Student: The target is a thioesterase domain-containing protein from Bacillota: MIGEKVVLRYRMSAGDAHYAGQLVEGAHIVTAWGDVGTELAIRLFGDESLFVGYSEVRYTAPVYSGDWMEYSGWIEKVGNTSLTCHFEAHKVMGLADRDGKKGLADSAADVYPEPILCAYGTGTLMVKKDLQRPEFGDPKFQVR

The starting design is a 64-residue minibinder: GVLTEDELQDALDESVEKADEEYGASQEVLFETYQEVAAEVAGKDVTVEEFVERFMKKMEKKMS

Predicted complex (target, then binder):
């Protein structure tokens, strides 16, 4: 099931902002990708796996509290005891008037016509053979 | 050269399979051993075969 996308949608809270401002630290994206990768491993092997590491992580736009993020990924290569995945993070909705200059209510929010890419990366997860469950797998990923 | 992403995955697969077959090690021990080898070879010019050799050497010490 190479290329089949998994998506997790989540809203950034004030508690996700790391600095005194509204800015969310990029490490939160990597945390969310952990869950995306885990879902891919469960669907492929029936096991939550261990995340081995990333060969690349790049941040391409800032993320703020109140942003609605879509964290996505898909398998690029299946090994005998591993899967290598491509990951992306996009903001899809957010507050319309963060600095108050448009005269909108504090709760005003926009749906973006084009998702904004905030990060991409590549990572690998491992599952040793005897933990791989035979009723899963394959390129015949069978969603239950 | 430095291992490519594909070569690193191949090295992981071969190392984990060989060590699991020979020692029956837990996933956690295999992962820890991977981390140790990856740290040793970071930024260095190693082959998949050398990665696997280092992995198996560490496994032997751990399981002896």
């Amino acid at each position: 099931m190479i290329g089949e996308k998994v998506v997790l949608r989540y809203r950034m809270s004030a508690g996700d902002a790391h600095y005194a401002g509204q800015l969310v630290e990029g490490a939160h994206i990597v945390t969310a990708w952990g869950d995306v990768g885990t879902e891919l491993a469960i669907r492929l092997f029936g096991d939550e796996s261990l995340f081995v590491g990333y060969s690349e992580v790049r941040y391409t736009a800032p993320v703020y509290s109140g942003d609605w993020m879509e964290y996505s990924g898909w398998i690029e290569k299946v090994g005998n005891t591993s899967l290598t995945c491509h990951f992306e993070a996009h903001k899809v909705m957010g507050l319309a008037d963060r600095d108050g200059k448009k005269g909108l209510a504090d709760s005003a929010a926009d749906v973006y016509p084009e998702p904004i890419l905030c990060a991409y990366g590549t990572g690998t997860l491992m599952v040793k053979k005897d933990l791989q469950r035979p009723e899963f797998g394959d390129p015949k990923f069978q969603v239950r | 050269g430095v291992l490519t992403e594909d070569e690193l995955q191949d090295a992981l697969d071969e190392s984990v399979e060989k060590a699991d077959e020979e020692y029956g090690a837990s996933q956690e021990v295999l992962f820890e051993t991977y981390q140790e080898v990856a740290a040793e070879v970071a930024g260095k010019d190693v082959t998949v075969e050398e990665f696997v050799e280092r992995f198996m050497k560490k496994m032997e010490k751990k399981m002896s």

How does it sit on the target?

Tutor: Every structure and binding verdict here comes from computation, not measurement. The binder's first helix lies along a polar patch: Q9 hydrogen-bonds to target S82 and T84, D13 and E17 meet the loop around target N80, and D6, D10 and D20 pair with target lysines K77 and K128. From the second helix, F31 rests against target L50, F51, V52 and M126.

Student: Do Q9N and F31L do anything to binding at all?

Tutor: Yes, they are predicted to strengthen it. The shorter N9 gives up target K77 and S82, keeps the hydrogen bond to T84 and adds one to T124. L31 leaves target F51 but still covers L50, V52 and M126, and binder E28 now reaches L50. Smaller side chains may seat the helices better, though neither change can be credited alone. This mutant becomes the incumbent, the design that further changes build on.

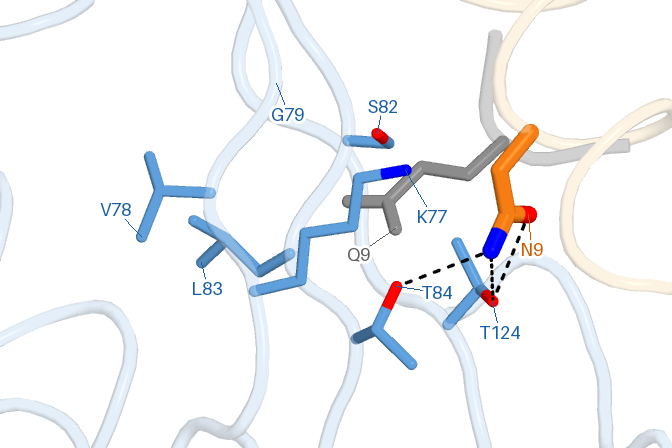
Q9N near target K77, S82, T84 and T124, with the old side chain gray, the new one orange and target residues blue. Throughout, dashed lines are the polar contacts of just the one model drawn; a bond that most other predictions lack is treated as absent in the text.

Student: How would D20Y with S26W change engagement with the target?

Tutor: They greatly weaken predicted engagement. D20 forms a salt bridge with target K128, which tyrosine cannot replace, and tryptophan adds bulk to a binder loop that only grazes that lysine. The mutant cannot be placed reliably, so both explanations are inferences.

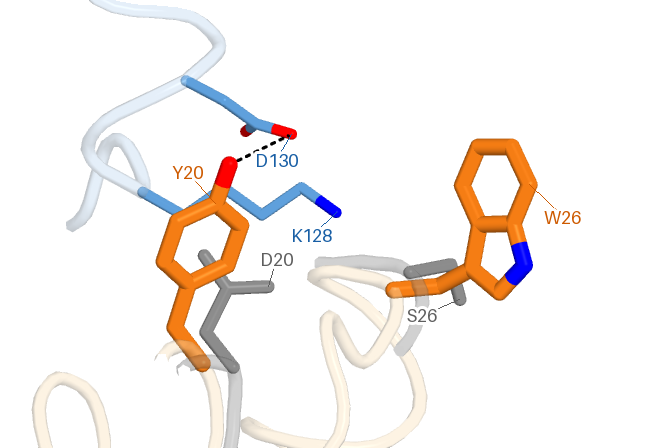
D20Y and S26W beside target K128 and D130.

Student: What's the binding verdict on D6L with D13I?

Tutor: Unfavorable: much weaker predicted binding, with no dependable pose. In the incumbent, D6 hardly reaches target K77, but D13 hydrogen-bonds to the backbone of target T81 and S82. Isoleucine's side chain cannot make those bonds, which is plausibly the larger loss.

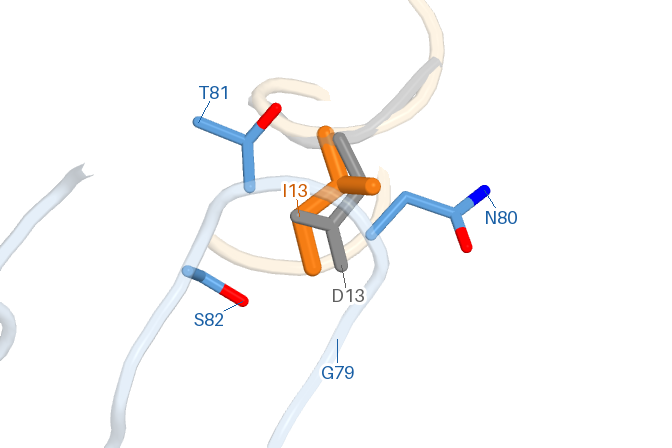
D13I laid onto the incumbent's pose, by target G79, N80, T81 and S82.

Student: Do N9E and L31R compromise binding relative to the incumbent?

Tutor: Yes, severely, in the prediction. E9 gains a salt bridge to target K77 but loses the hydrogen bond to T124. R31 lets go of target L50, and binder L12 and Q27 come off M126. A charge on this oily patch may cost more than the new bridge returns.

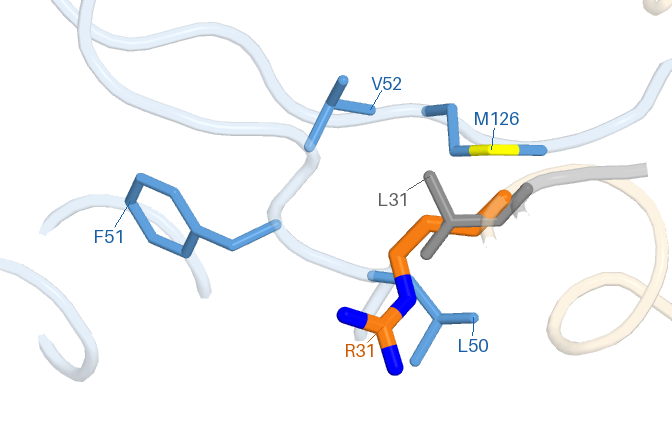
L31R against target L50, F51, V52 and M126.

Student: With D6M, D13M and D20V, is this a worse binder than the incumbent?

Tutor: Yes, it is expected to bind far worse, and its placement is uncertain. Greasy side chains replace acids along the first helix, presumably sacrificing both D13's hydrogen bonds to target T81 and S82 and D20's salt bridge to K128.

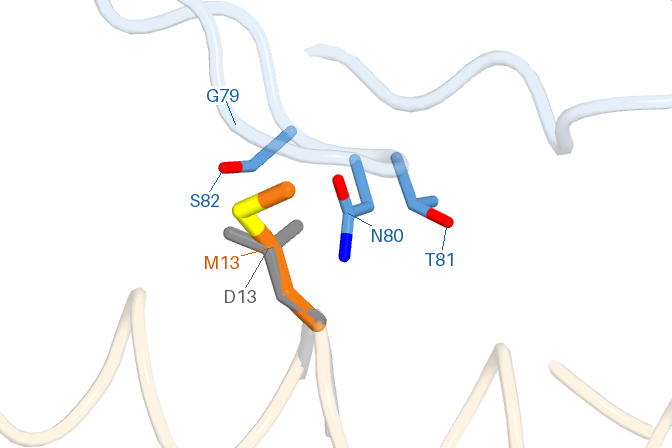
D13M overlaid on the incumbent's pose, near target G79, N80, T81 and S82.

Student: Does the mutant with E5D and L31K bind more tightly than the incumbent?

Tutor: No, modelled binding is much weaker. D5 still touches target S55 but no longer hydrogen-bonds to it. K31 finds the backbone of target F51 while abandoning V52 and M126, probably a poor exchange for leucine's nonpolar contacts.

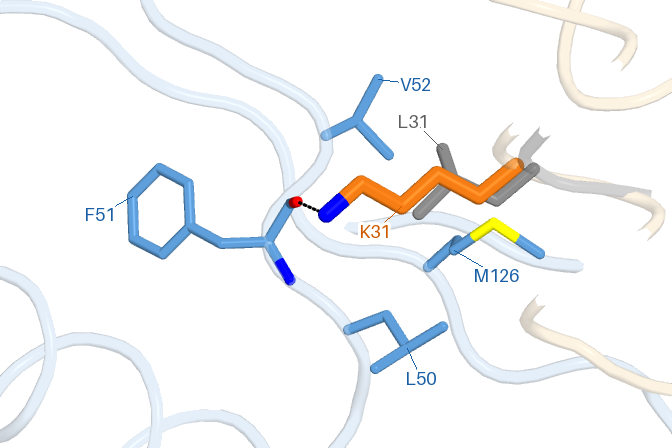
L31K beside target L50, F51, V52 and M126.

Student: Do E5N and D6W affect binding at all?

Tutor: Yes, they are predicted to weaken it sharply. Yet N5 keeps the hydrogen bond to target S55, and W6 lies against K77 and T84, where aspartate only brushes K77. The contacts don't explain this result.

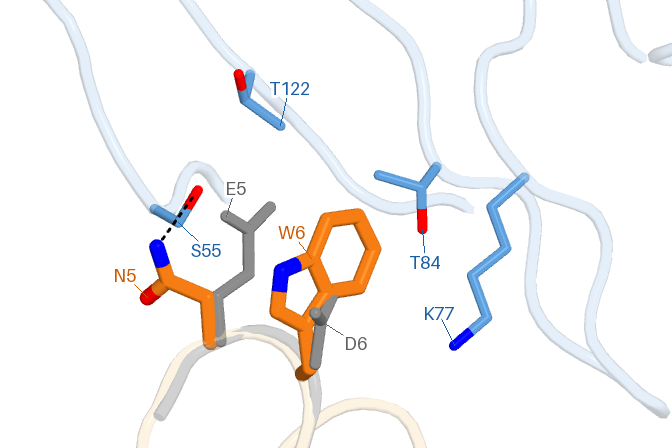
E5N and D6W with target S55, K77, T84 and T122.

Student: How would L12M with L31V alter engagement?

Tutor: Computed engagement falls steeply, and no trustworthy pose emerges. In the incumbent, both leucines touch target M126, one from each helix. Valine has less reach and methionine is more flexible, so the pair may loosen that hydrophobic cluster.

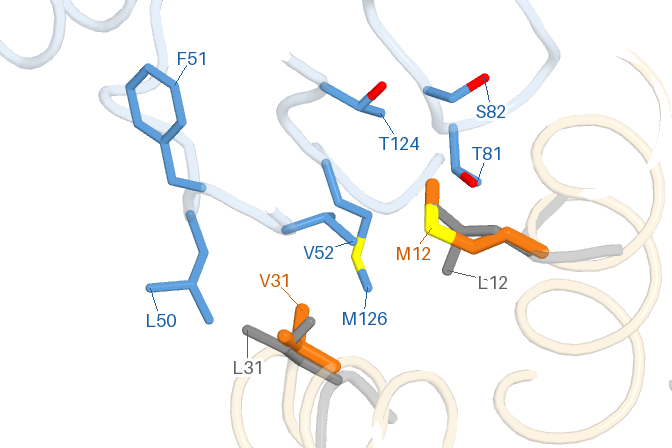
L31V and L12M near target L50, V52, T124 and M126.

Student: What's the verdict on G24R with L31M?

Tutor: Unfavorable: far weaker predicted binding, without a reliable structure to inspect. G24 sits in the binder's loop at the fringe of target K128. Arginine there could strain the turn or repel the lysine, while methionine may fit target L50, V52 and M126 less snugly than leucine.

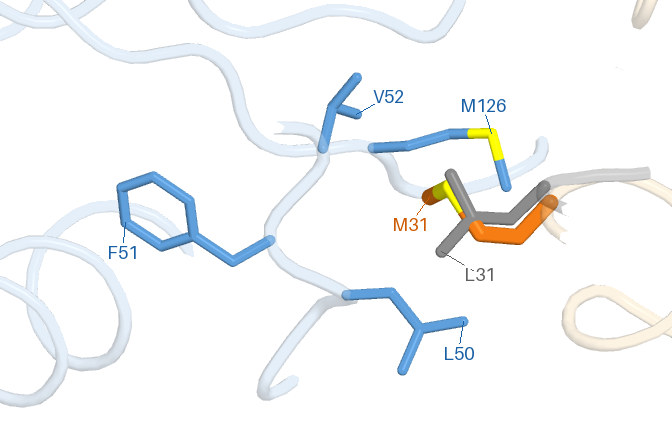
L31M with target L50, F51, V52 and M126.

Student: Do V16I and L31A compromise binding?

Tutor: Yes, the predicted loss is large. I16 extends its contact from target T81 to M126 and K128, but A31 retains only L50, and binder L12 loses M126. Alanine probably leaves too much of the hydrophobic patch uncovered.

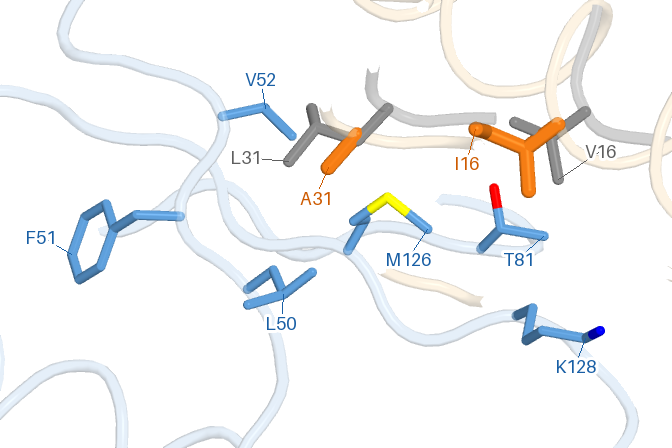
L31A and V16I among target L50, V52, T81, M126 and K128.

Student: After N9H, E17K and L31F, is the binder worse than the incumbent?

Tutor: Yes, far worse by prediction, with no settled pose. Histidine may not reproduce N9's bonds to target T84 and T124, lysine reverses the charge beside N80, and position 31 regains its bulky ring. Their effects cannot be separated.

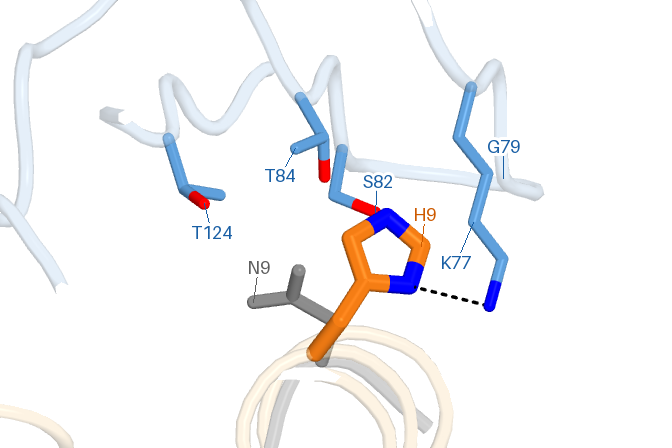
N9H near target K77, S82, T84 and T124.

Student: Does the mutant with E17D and E22K bind more tightly?

Tutor: Yes, it is predicted to. D17 keeps the hydrogen bond to target N80 and now also nestles against it, suggesting that the shorter acid suits this loop. Position 22, also on the first helix, has no lasting target contact before or after, so any contribution is probably indirect. Both changes enter the incumbent.

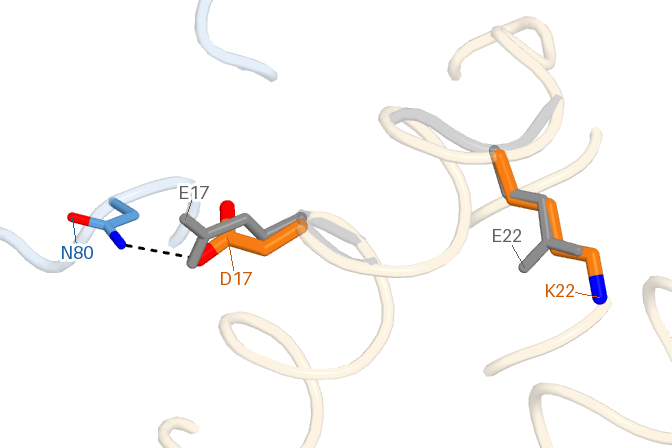
E17D and E22K, shown with target N80.

Student: Do G24Y and L31P do anything to binding?

Tutor: Yes, they weaken computed binding greatly and leave the pose unresolved. Proline within the second helix is likely to distort the stretch facing target L50, V52 and M126. Tyrosine also removes glycine's flexibility from the binder's loop.

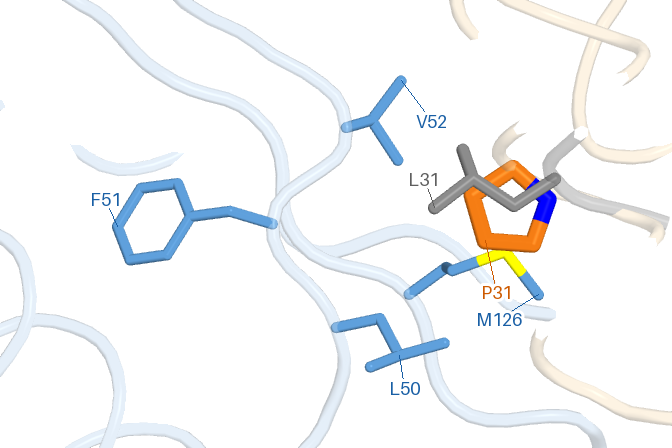
L31P facing target L50, F51, V52 and M126.

Student: How would T4S, E5P and A38K change engagement?

Tutor: They strengthen it in the prediction. P5 stays against target S55 without glutamate's hydrogen bond, and binder Q35 gains a bond to the backbone of target V52. Positions 4 and 38 make no steady contact either way. Proline often suits the start of a helix and may stabilize this one, though its role isn't isolated. All three changes carry forward.

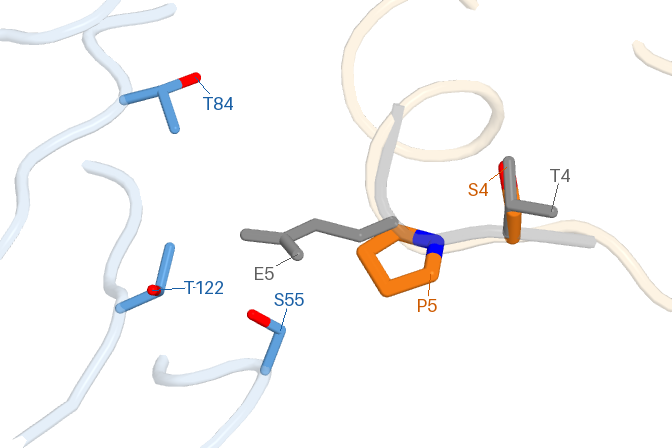
E5P and T4S near target S55, T84 and T122.

Student: What's the binding verdict on D17V with L31M?

Tutor: Unfavorable: much weaker modelled binding. V17 loses the hydrogen bond to target N80, and binder D13 shifts its bonding from target S82 toward N80 and T81. M31 touches the same residues as leucine, so the visible losses lie along the first helix, but methionine could still contribute.

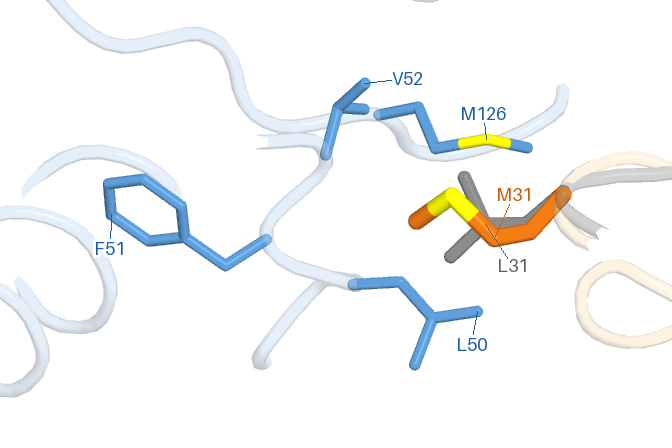
L31M against target L50, F51, V52 and M126.

Student: Do P5E, N9F and D17E compromise binding relative to the incumbent?

Tutor: Yes, predicted binding is weaker. F9 spreads across the target surface around K77, S82 and T84 but forfeits the hydrogen bonds to T84 and T124. E5 still touches target S55, and E17 adds a salt bridge to K129. Broader contact apparently doesn't make up for what these changes remove.

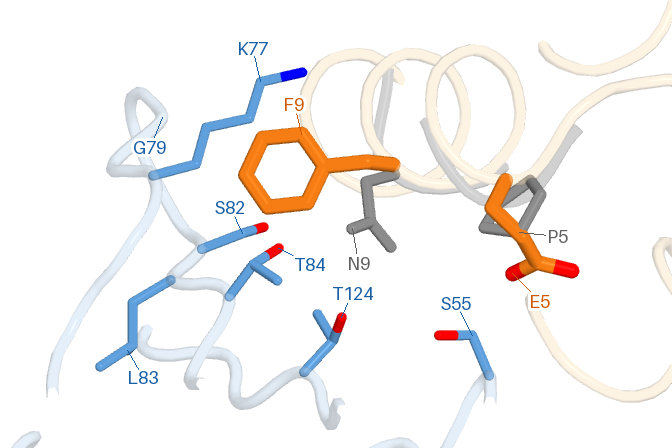
N9F and P5E with target S55, K77, S82, T84 and T124.

Student: With P5I and D17E, does it bind worse than the incumbent?

Tutor: Yes, far worse, as computed. I5 touches target S55 as proline does, while E17 keeps its hydrogen bond to N80 but loses the close packing. Binder D10 also loses its bridge to target K77, and N9 sits less closely on T124. The first helix may be seated less well.

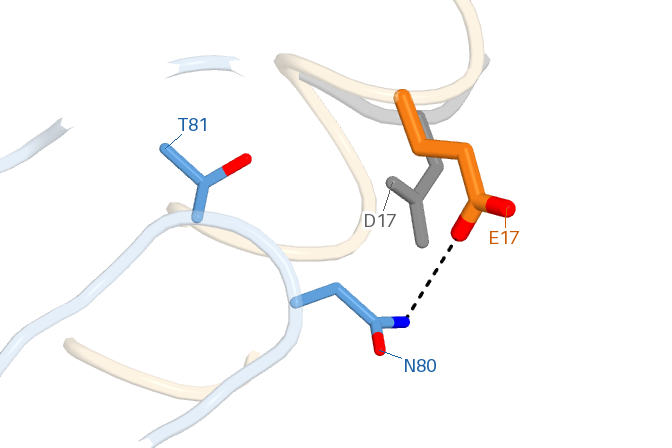
D17E beside target N80 and T81.

Student: Does the mutant with N9D and V16I bind more tightly?

Tutor: No, binding is expected to be much weaker. D9 preserves the bonds to target T84 and T124, and I16 adds contact with M126 and K128. However, binder L12 moves from target M126 to V52, and D13 loses its bonds to S82. Partly burying a charge at position 9, or crowding at 16, could be responsible.

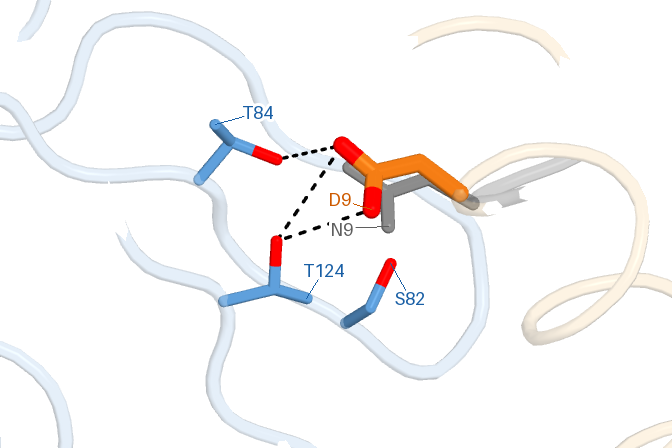
N9D with target S82, T84 and T124.

Student: Do D20A and L31V make any difference to binding?

Tutor: Yes, predicted binding drops a long way. A20 has no salt bridge to target K128 and scarcely reaches it, while V31 keeps L50 and M126 but misses V52. Each shortened side chain gives up an interaction, and either could matter.

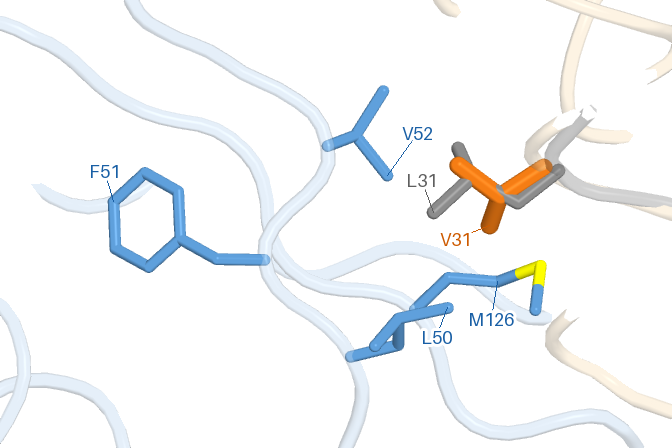
L31V near target L50, F51, V52 and M126.

Student: Which design comes out best overall?

Tutor: The one carrying T4S, E5P, Q9N, E17D, E22K, F31L and A38K. Its interface is confidently modelled, and it is predicted to bind far better than the starting design.

Its sequence is: GVLSPDELNDALDESVDKADEKYGASQEVLLETYQEVKAEVAGKDVTVEEFVERFMKKMEKKMS

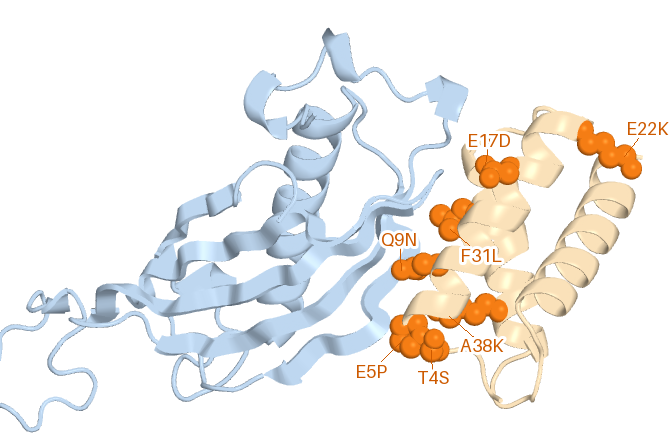
The final complex, with the target pale blue, the binder pale orange and side chains that differ from the start as orange spheres.

Student: So what does this target want from a binder?

Tutor: Since the changes come in groups, preferences at single positions are inferences. Along the first helix, the predictions favor short polar side chains: a neutral asparagine at 9 for target T84 and T124, and aspartates at 13 and 17 for target N80, T81 and S82. Acids at 10 and 20 pair with target K77 and K128, and proline fits at 5, where the helix begins.

For the target's hydrophobic patch of L50, V52 and M126, they favor leucine at 31, supported by binder L12 and Y34, with Q27 and Q35 hydrogen-bonding to nearby target backbone. They disfavor mutants that put a charge, a smaller side chain, methionine, phenylalanine or proline at 31, swap the acids at 13, 17 or 20 for hydrophobic residues, or add bulk to the loop between the helices.